# Designing a minibinder against a Metanogen output domain-containing protein

The target is a Metanogen output domain-containing protein, or one domain of it.

Target sequence: MTEIKDSELPNNPVEAQGMLIKAFYMKFGKDALPLIREICGKQGRALGLKIKKKLPDTKLTTVAKAFAQTYDPSEVKIVSLSEDQFRIRGTACPFGLENTSRELCEAVMEIDCEYFRAAVSDKINLTITSTIAAGDSYCEASYMIGEEKKK

Starting minibinder: NKEFNFEVSEFKKAAKEFEELFPKVSPYLDDDIKKLFESMFKLLQDDFDDVIKKYEDSDDDEDIIKELIDSLETLISFLEFRIDLLEFVKERN

Predicted structure:
Amino acid sequence: MTEIKDSELPNNPVEAQGMLIKAFYMKFGKDALPLIREICGKQGRALGLKIKKKLPDTKLTTVAKAFAQTYDPSEVKIVSLSEDQFRIRGTACPFGLENTSRELCEAVMEIDCEYFRAAVSDKINLTITSTIAAGDSYCEASYMIGEEKKK
Amino acid sequence: NKEFNFEVSEFKKAAKEFEELFPKVSPYLDDDIKKLFESMFKLLQDDFDDVIKKYEDSDDDEDIIKELIDSLETLISFLEFRIDLLEFVKERN
């Protein structure tokens, strides 16, 4: 008798990926985090390169608006958006990581970090200020372009 | 279309690699994890079949074919994700 019922099986590849990531983290703990970060980063970069080809430019404002439009507007809110900063808040975890850990959320979020690095700038840095994975009431992520070098 | 055919061959190569690797690693996996790998592989195969069908119906429309190539690249990345997980388990056993 399996622990997972047929009704609990994933319905699509993204859902299946989230369930596998959680299962590996629960079984192997912190030892799985470098692998999770690596594969999520590769996936995110591939997605970012694809959206870059479809958008009119590589400005953070352009890419951030396209990114936010992929979510249900009742679950996601743009907190601020400028040429060098993008803050977004969500009330549901798209990866299903509720009550797991901040460190797992940080590893999985390489998807979104590398997405913006590929589509906008390799100088993008992601900060997760709150996360449902750690038990917070909402997720909030901040993307900032690093220091500009002027001459 | 040469680029489409290349991506089809890359998917088939990755799928064969998964099919050869999974039985070697599955004895070290919990039943729940095995069920997830099997479910995911079936989902990827179903999506791949769908892409092939849409390609046959595309009537050489370049815009449609470009979208199908993007879809194949995505399916390949999901499959490579599975392979990377299996290799992680294999290295520990």
């Amino acid at each position: 008798m399996t622990e997972i019922k047929d009704s609990e099986l994933p319905n699509n590849p993204v859902e299946a990926q989230g369930m596998l990531i959680k299962a590996f983290y629960m079984k192997f703990g912190k030892d799985a985090l470098p692998l999770i970060r690596e594969i999520c980063g590769k996936q995110g970069r591939a997605l970012g390169l694809k959206i870059k080809k479809k958008l009119p430019d590589t400005k953070l404002t352009t890419v951030a608006k396209a990114f936010a439009q992929t979510y249900d507007p009742s679950e996601v809110k743009i907190v601020s958006l400028s040429e060098d900063q993008f803050r977004i808040r969500g009330t549901a975890c798209p990866f299903g990581l509720e009550n797991t850990s901040r460190e797992l959320c940080e590893a999985v979020m390489e998807i979104d970090c590398e997405y913006f690095r590929a589509a906008v700038s390799d100088k993008i840095n992601l900060t997760i200020t709150s996360t449902i994975a750690a038990g917070d009431s909402y997720c909030e992520a901040s993307y900032m372009i690093g220091e500009e070098k002027k001459k | 279309n040469k680029e489409f055919n290349f991506e089809v061959s890359e998917f088939k190569k990755a799928a064969k690699e998964f099919e050869e690797l999974f039985p070697k690693v599955s004895p070290y996996l919990d039943d729940d994890i095995k069920k997830l790998f099997e479910s995911m592989f079936k989902l990827l195969q179903d999506d791949f079949d769908d892409v092939i069908k849409k390609y046959e119906d595309s009537d050489d429309d370049e815009d449609i074919i470009k979208e199908l190539i993007d879809s194949l690249e995505t399916l390949i990345s999901f499959l490579e994700f599975r392979i990377d997980l299996l290799e992680f388990v294999k290295e520990r056993n």

Every structure and binding outcome described here is a computational prediction, not a measurement.

## Helix 2 beside the target's N-terminus

The first mutant is D32→L, in the binder's second helix. D32 rests against target E3 and I4 and hydrogen-bonds to the I4 backbone, with its negative charge close to that of E3. Predicted affinity is lower, so the starting design remains the incumbent, the best design so far. Leucine still touches I4 but cannot make the hydrogen bond, and binder L36 also loses contact with I4. Relieving the charge repulsion apparently does not pay for losing the polar link.

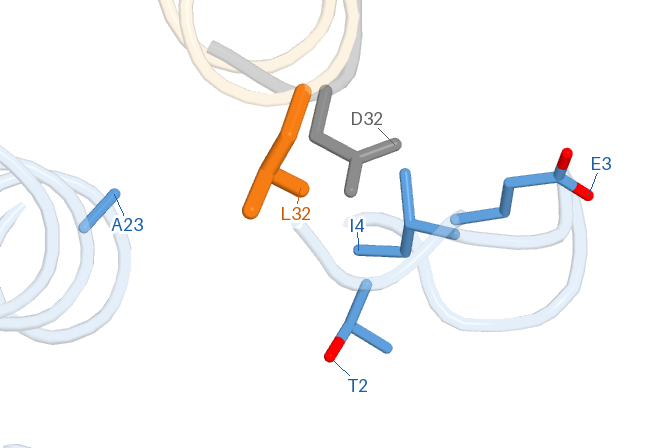
D32→L near target T2, E3, I4 and A23, with the old side chain gray, the new one orange and target residues blue. Throughout, dashed lines are the polar contacts of just the one model drawn; the text goes by what most predictions agree on, which may be fewer bonds.

Next door, I33→Y replaces an isoleucine that lies against target A23. The result is a large predicted loss. The complex cannot be modelled with confidence, so tyrosine's contacts are unknown. Its ring may be too bulky for a place so close to the target helix.

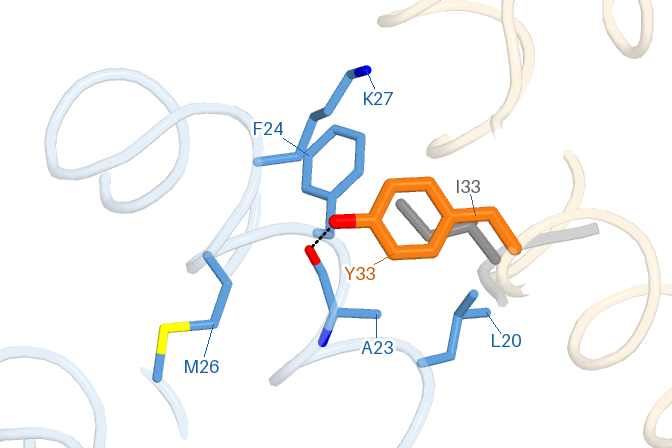
I33→Y with target L20, A23, F24, M26 and K27.

## The central helical faces

On binder helix 3, F81→M removes a ring that touches target Q17, L20, I21 and I39. Predicted affinity is essentially unchanged, and the incumbent stays. Methionine keeps the I39 contact and lies toward target K42 and Q43, suggesting that a flexible nonpolar chain can find an equivalent fit here.

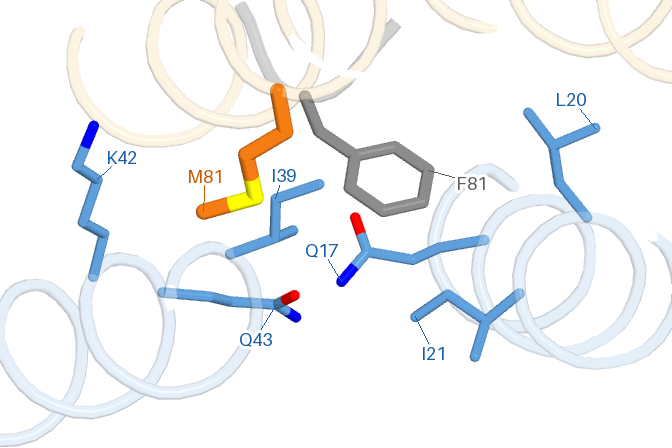
F81→M among target Q17, L20, I21, I39, K42 and Q43.

Binder L43, on helix 2, sits against the target loop of P10, N11 and N12. The mutant L43→Q underperforms in silico. Glutamine only grazes target N11, N12 and A16, and although binder M40 gains target L20, the binder's contacts with I4 and P10 dwindle. Even with its asparagines, this loop seems to prefer a nonpolar partner.

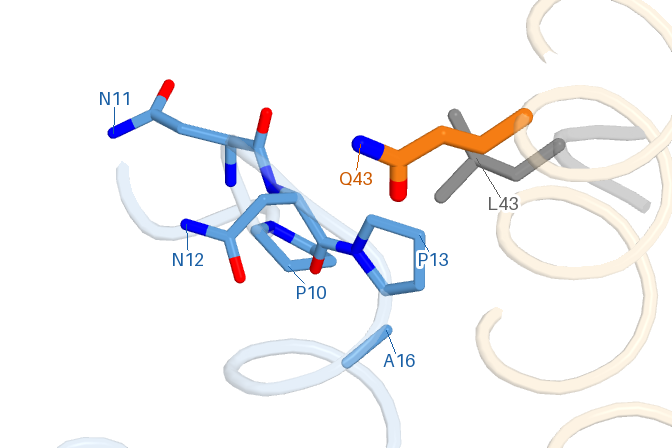
L43→Q beside target P10, N11, N12, P13 and A16.

## Toward the ends of the interface

D32→N returns to the aspartate that bonds to the target's I4 backbone while sitting near E3. This mutant is predicted to bind more tightly and becomes the incumbent. Asparagine keeps the I4 bond and adds one to the backbone of target T2, although the salt bridge from binder D30 to target K27 disappears. The amide probably helps because it preserves aspartate's shape, drops the unfavorable charge and offers a hydrogen-bond donor.

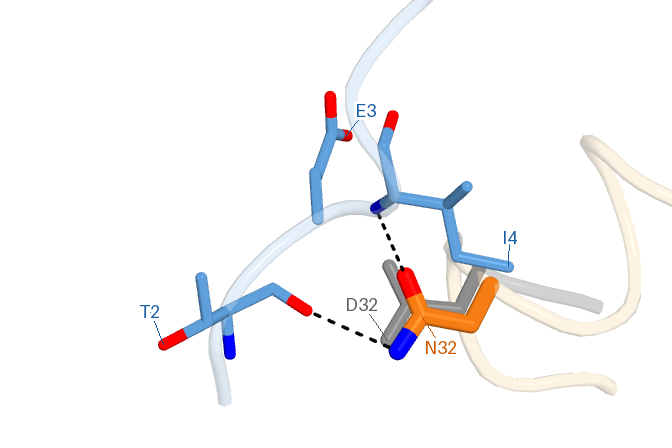
D32→N with target T2, E3 and I4.

N32→K replaces that asparagine, with its bonds to the target's T2 and I4 backbone, by a long, positive side chain. Predicted affinity falls. Lysine merely brushes I4, loses those bonds and forms no salt bridge with target E3. Contacts also shift along binder helix 3, where D70 pairs with target K54 and V89 leaves F28. Short hydrogen-bonding reach appears to matter more at position 32 than opposite charge.

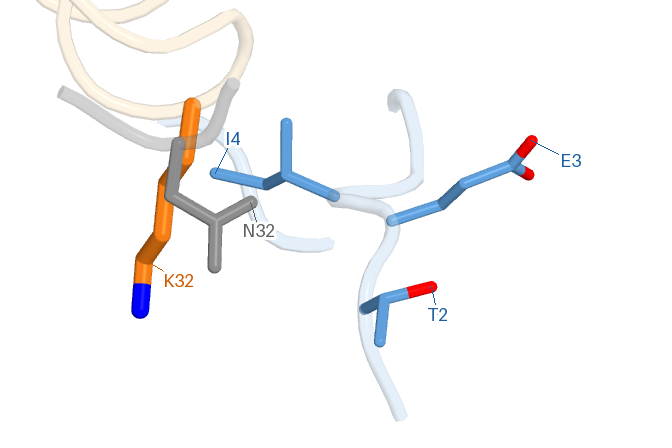
N32→K with target T2, E3 and I4.

Near the binder's C-terminus, R92→P replaces an arginine resting on target F28. This gives a predicted loss. Proline makes no lasting target contact, and nearby binder L85, F88 and V89 each give up some packing, despite new salt bridges to target K54 farther away. Since proline lacks a backbone amide hydrogen, it may disturb the end of the helix as well as remove the F28 contact.

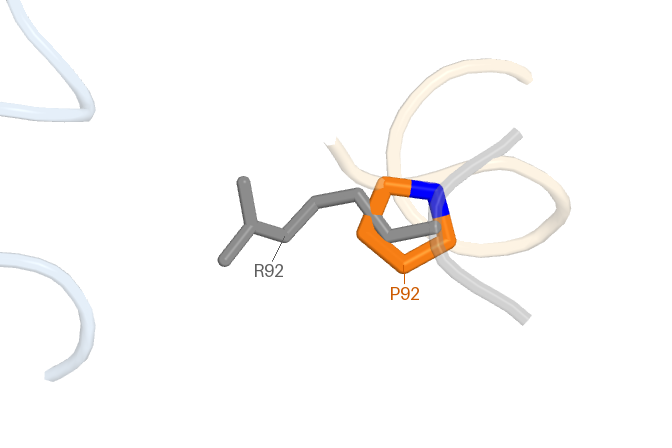
R92→P, with the old binder laid onto the new pose and no target residue close enough to be drawn.

## Side chains across the core

F81→A cuts back the binder ring that, in this incumbent, touches target Q17, I21 and I39. There is no appreciable change in predicted affinity, and F81 is kept. Alanine reaches only I39. Together with the methionine result, this suggests that the ring is dispensable, however well connected it looks.

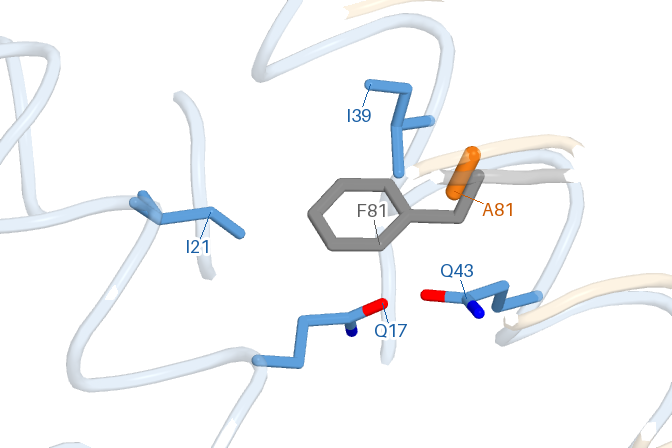
F81→A with target Q17, I21, I39 and Q43.

Binder D47, on helix 2, makes only glancing contact with target P13. The mutant D47→Y is predicted to bind much more weakly. Tyrosine does settle against P13, and salt bridges to target D6 and K54 appear elsewhere, while binder S39 loses target P10 and binder F88 loses target A32. These changes do not readily explain so large a drop.

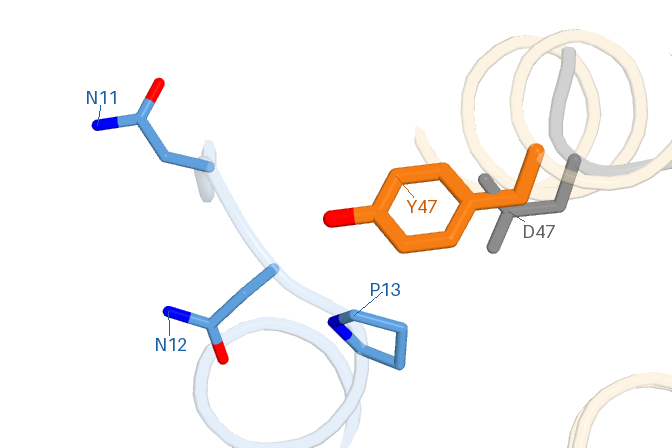
D47→Y near target N11, N12 and P13.

M40→A shortens a helix 2 methionine that lies on target A16. It outperforms the incumbent in silico and takes its place, giving D32→N/M40→A. Alanine only lightly touches target A16 and L20, but binder S39 now reaches target L9 and binder R82 hydrogen-bonds to the P13 backbone. Binder L85 meanwhile loses target L35 and I39. Methionine may have been crowding the interface, so that removing its bulk lets the neighbors settle closer.

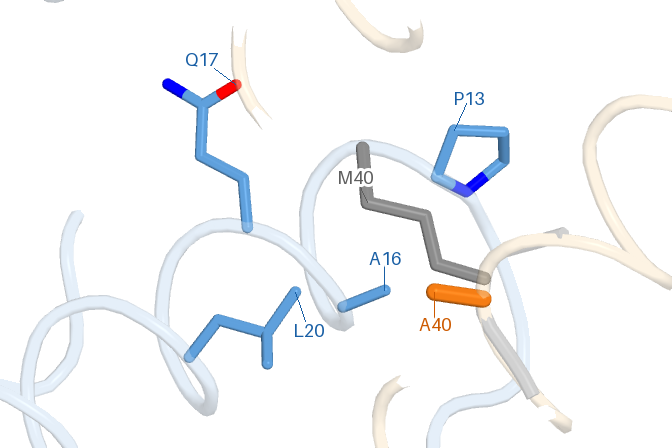
M40→A facing target P13, A16, Q17 and L20.

On helix 3, L85→V shortens a leucine that contacts target L20 and F24. Here the predicted affinity is lower. Valine holds F24 but no longer reaches L20. Binder F78 picks up L20, while binder F37 loses F24. Leucine's extra length probably helps knit this hydrophobic patch together, and valine is also less at home in a helix.

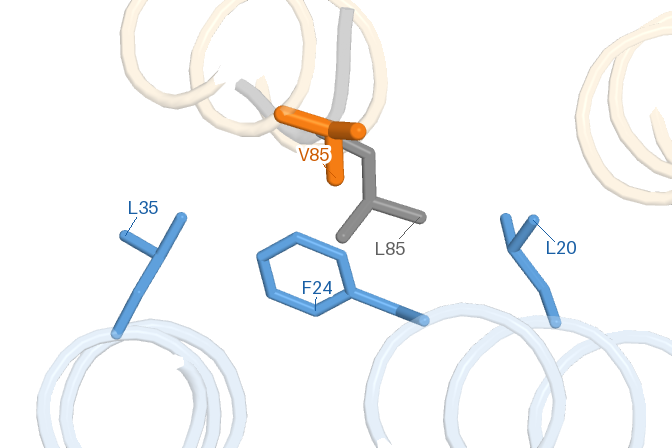
L85→V with target L20, F24 and L35.

## Helix 2 along the target's loop and helix

L43→I changes the branching of the binder side chain that rests on target P10, N11 and N12. The outcome is a predicted gain, and the incumbent becomes D32→N/M40→A/L43→I. Isoleucine keeps those contacts and adds P13. On helix 3, binder E73 gains a salt bridge to target K54, and F81 and L85 gain target C40 and I39, though F88 sheds some contacts. Set beside glutamine, this suggests that the loop wants a nonpolar group and that isoleucine's shape fits it especially well.

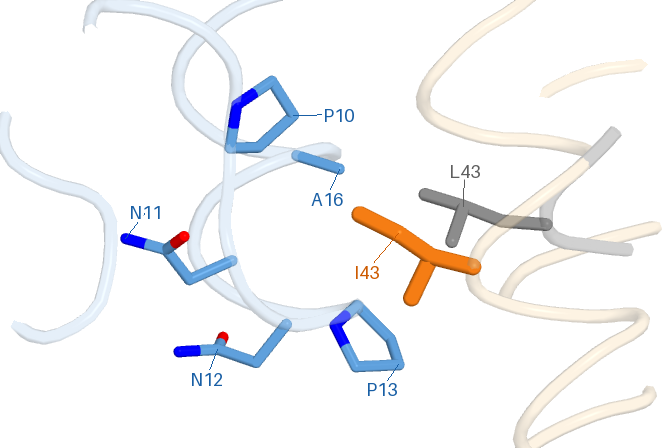
L43→I beside target P10, N11, N12, P13 and A16.

F37→P puts proline inside binder helix 2, in place of a ring touching target L20 and F24. Predicted affinity drops sharply. Proline retains only L20, and binder N32 and K35 both lose their bonds to the target's I4 backbone, with N32 now touching M1. The likely cost is both a missing ring and a distorted helix.

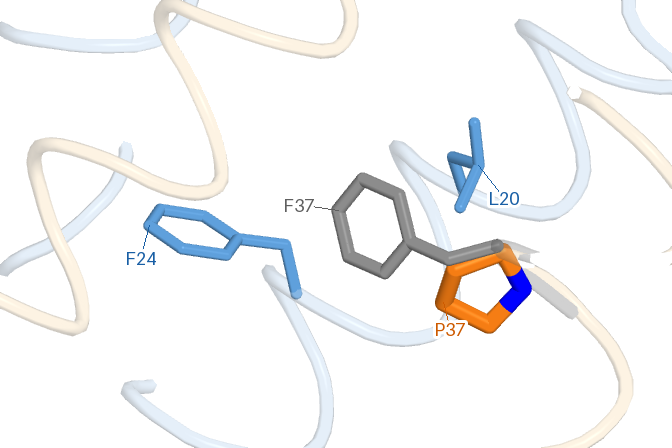
F37→P with target L20 and F24.

Binder K35 bonds to the target's I4 backbone, forms a salt bridge with D6 and touches L9. With K35→I, predicted affinity stays about level, so lysine is retained. Isoleucine just skims L9, and binder N32 also loses its bonds to target T2 and I4. The contacts do not explain this tolerance, which cautions against treating any one bond to the target's N-terminus as essential.

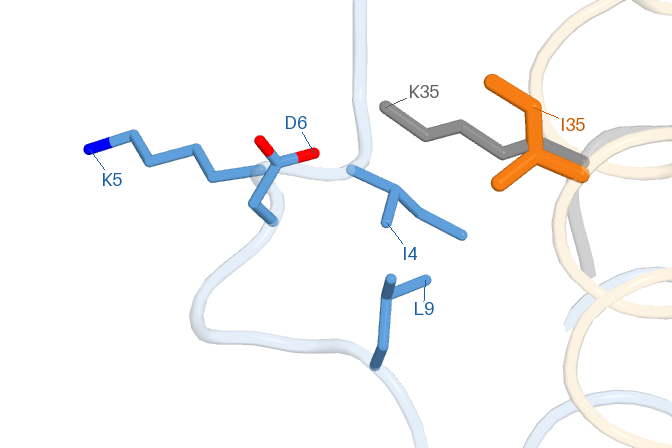
K35→I near target I4, K5, D6 and L9.

F37→S replaces the binder ring on target L20 and F24 with a small polar group. It underperforms in silico. Serine touches only L20, and although binder I33 moves onto F24 and binder F78 and F81 onto L20, they apparently cannot compensate. Both serine and proline lose F24, which points to the ring's packing as important. Proline's larger penalty plausibly reflects added backbone strain.

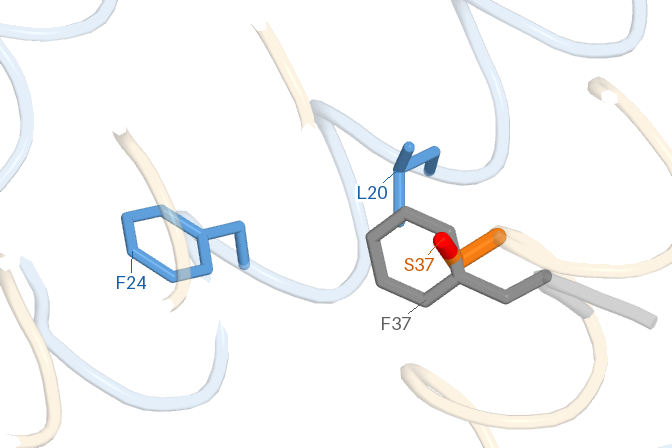
F37→S with target L20 and F24.

## Helix 3 opposite target P13

F78→W enlarges a binder ring that sits on target P13, V14 and Q17. The mutant is predicted to bind more weakly than the incumbent. Tryptophan keeps P13 and V14 but trades Q17 for target Q43, and binder F81 loses target C40. The larger ring probably has to shift to fit, disturbing the packing nearby.

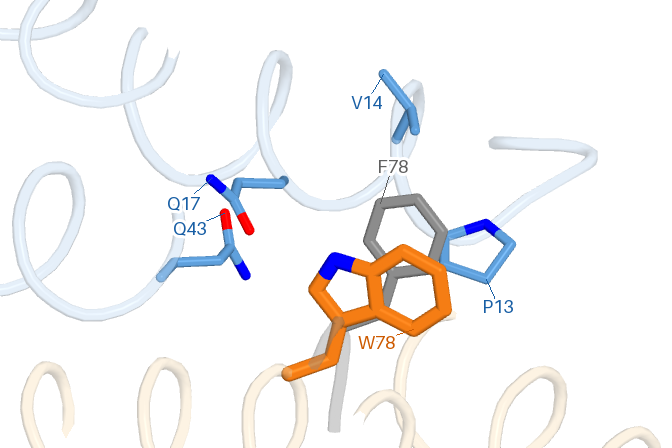
F78→W among target P13, V14, Q17 and Q43.

## The complete interface

The best design overall carries D32→N/M40→A/L43→I. Its predicted affinity is far higher than that of the starting design, and its interface is modelled with confidence.

Final sequence: NKEFNFEVSEFKKAAKEFEELFPKVSPYLDDNIKKLFESAFKILQDDFDDVIKKYEDSDDDEDIIKELIDSLETLISFLEFRIDLLEFVKERN

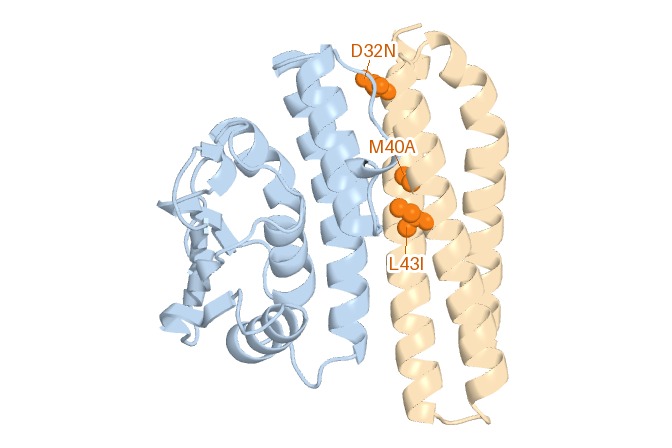
The whole final complex, with the target pale blue, the binder pale orange and the side chains that differ from the start as orange spheres.

The predictions favor a binder that covers the target's hydrophobic patch around L20 and F24 with well-sized nonpolar side chains: phenylalanine at binder position 37 and leucine at 85. Beside them, isoleucine is preferred to tyrosine at 33, and arginine to proline at 92, against target F28. Binder L36 and F88 extend this surface in the model, though neither is varied.

Around the target stretch from P10 to Q17, the predictions favor close fit over bulk, with alanine at binder position 40, isoleucine at 43 and phenylalanine rather than tryptophan at 78. At the target's N-terminus they favor asparagine at binder position 32, a short, neutral partner for the exposed backbone. Binder positions 35 and 81 tolerate the replacements tried, despite their contacts.

The changes predicted to weaken binding, and so to be avoided, are proline at binder positions 37 and 92, tyrosine at 33 and 47, small side chains at 37 and 85, glutamine at 43, tryptophan at 78, and leucine or lysine at 32.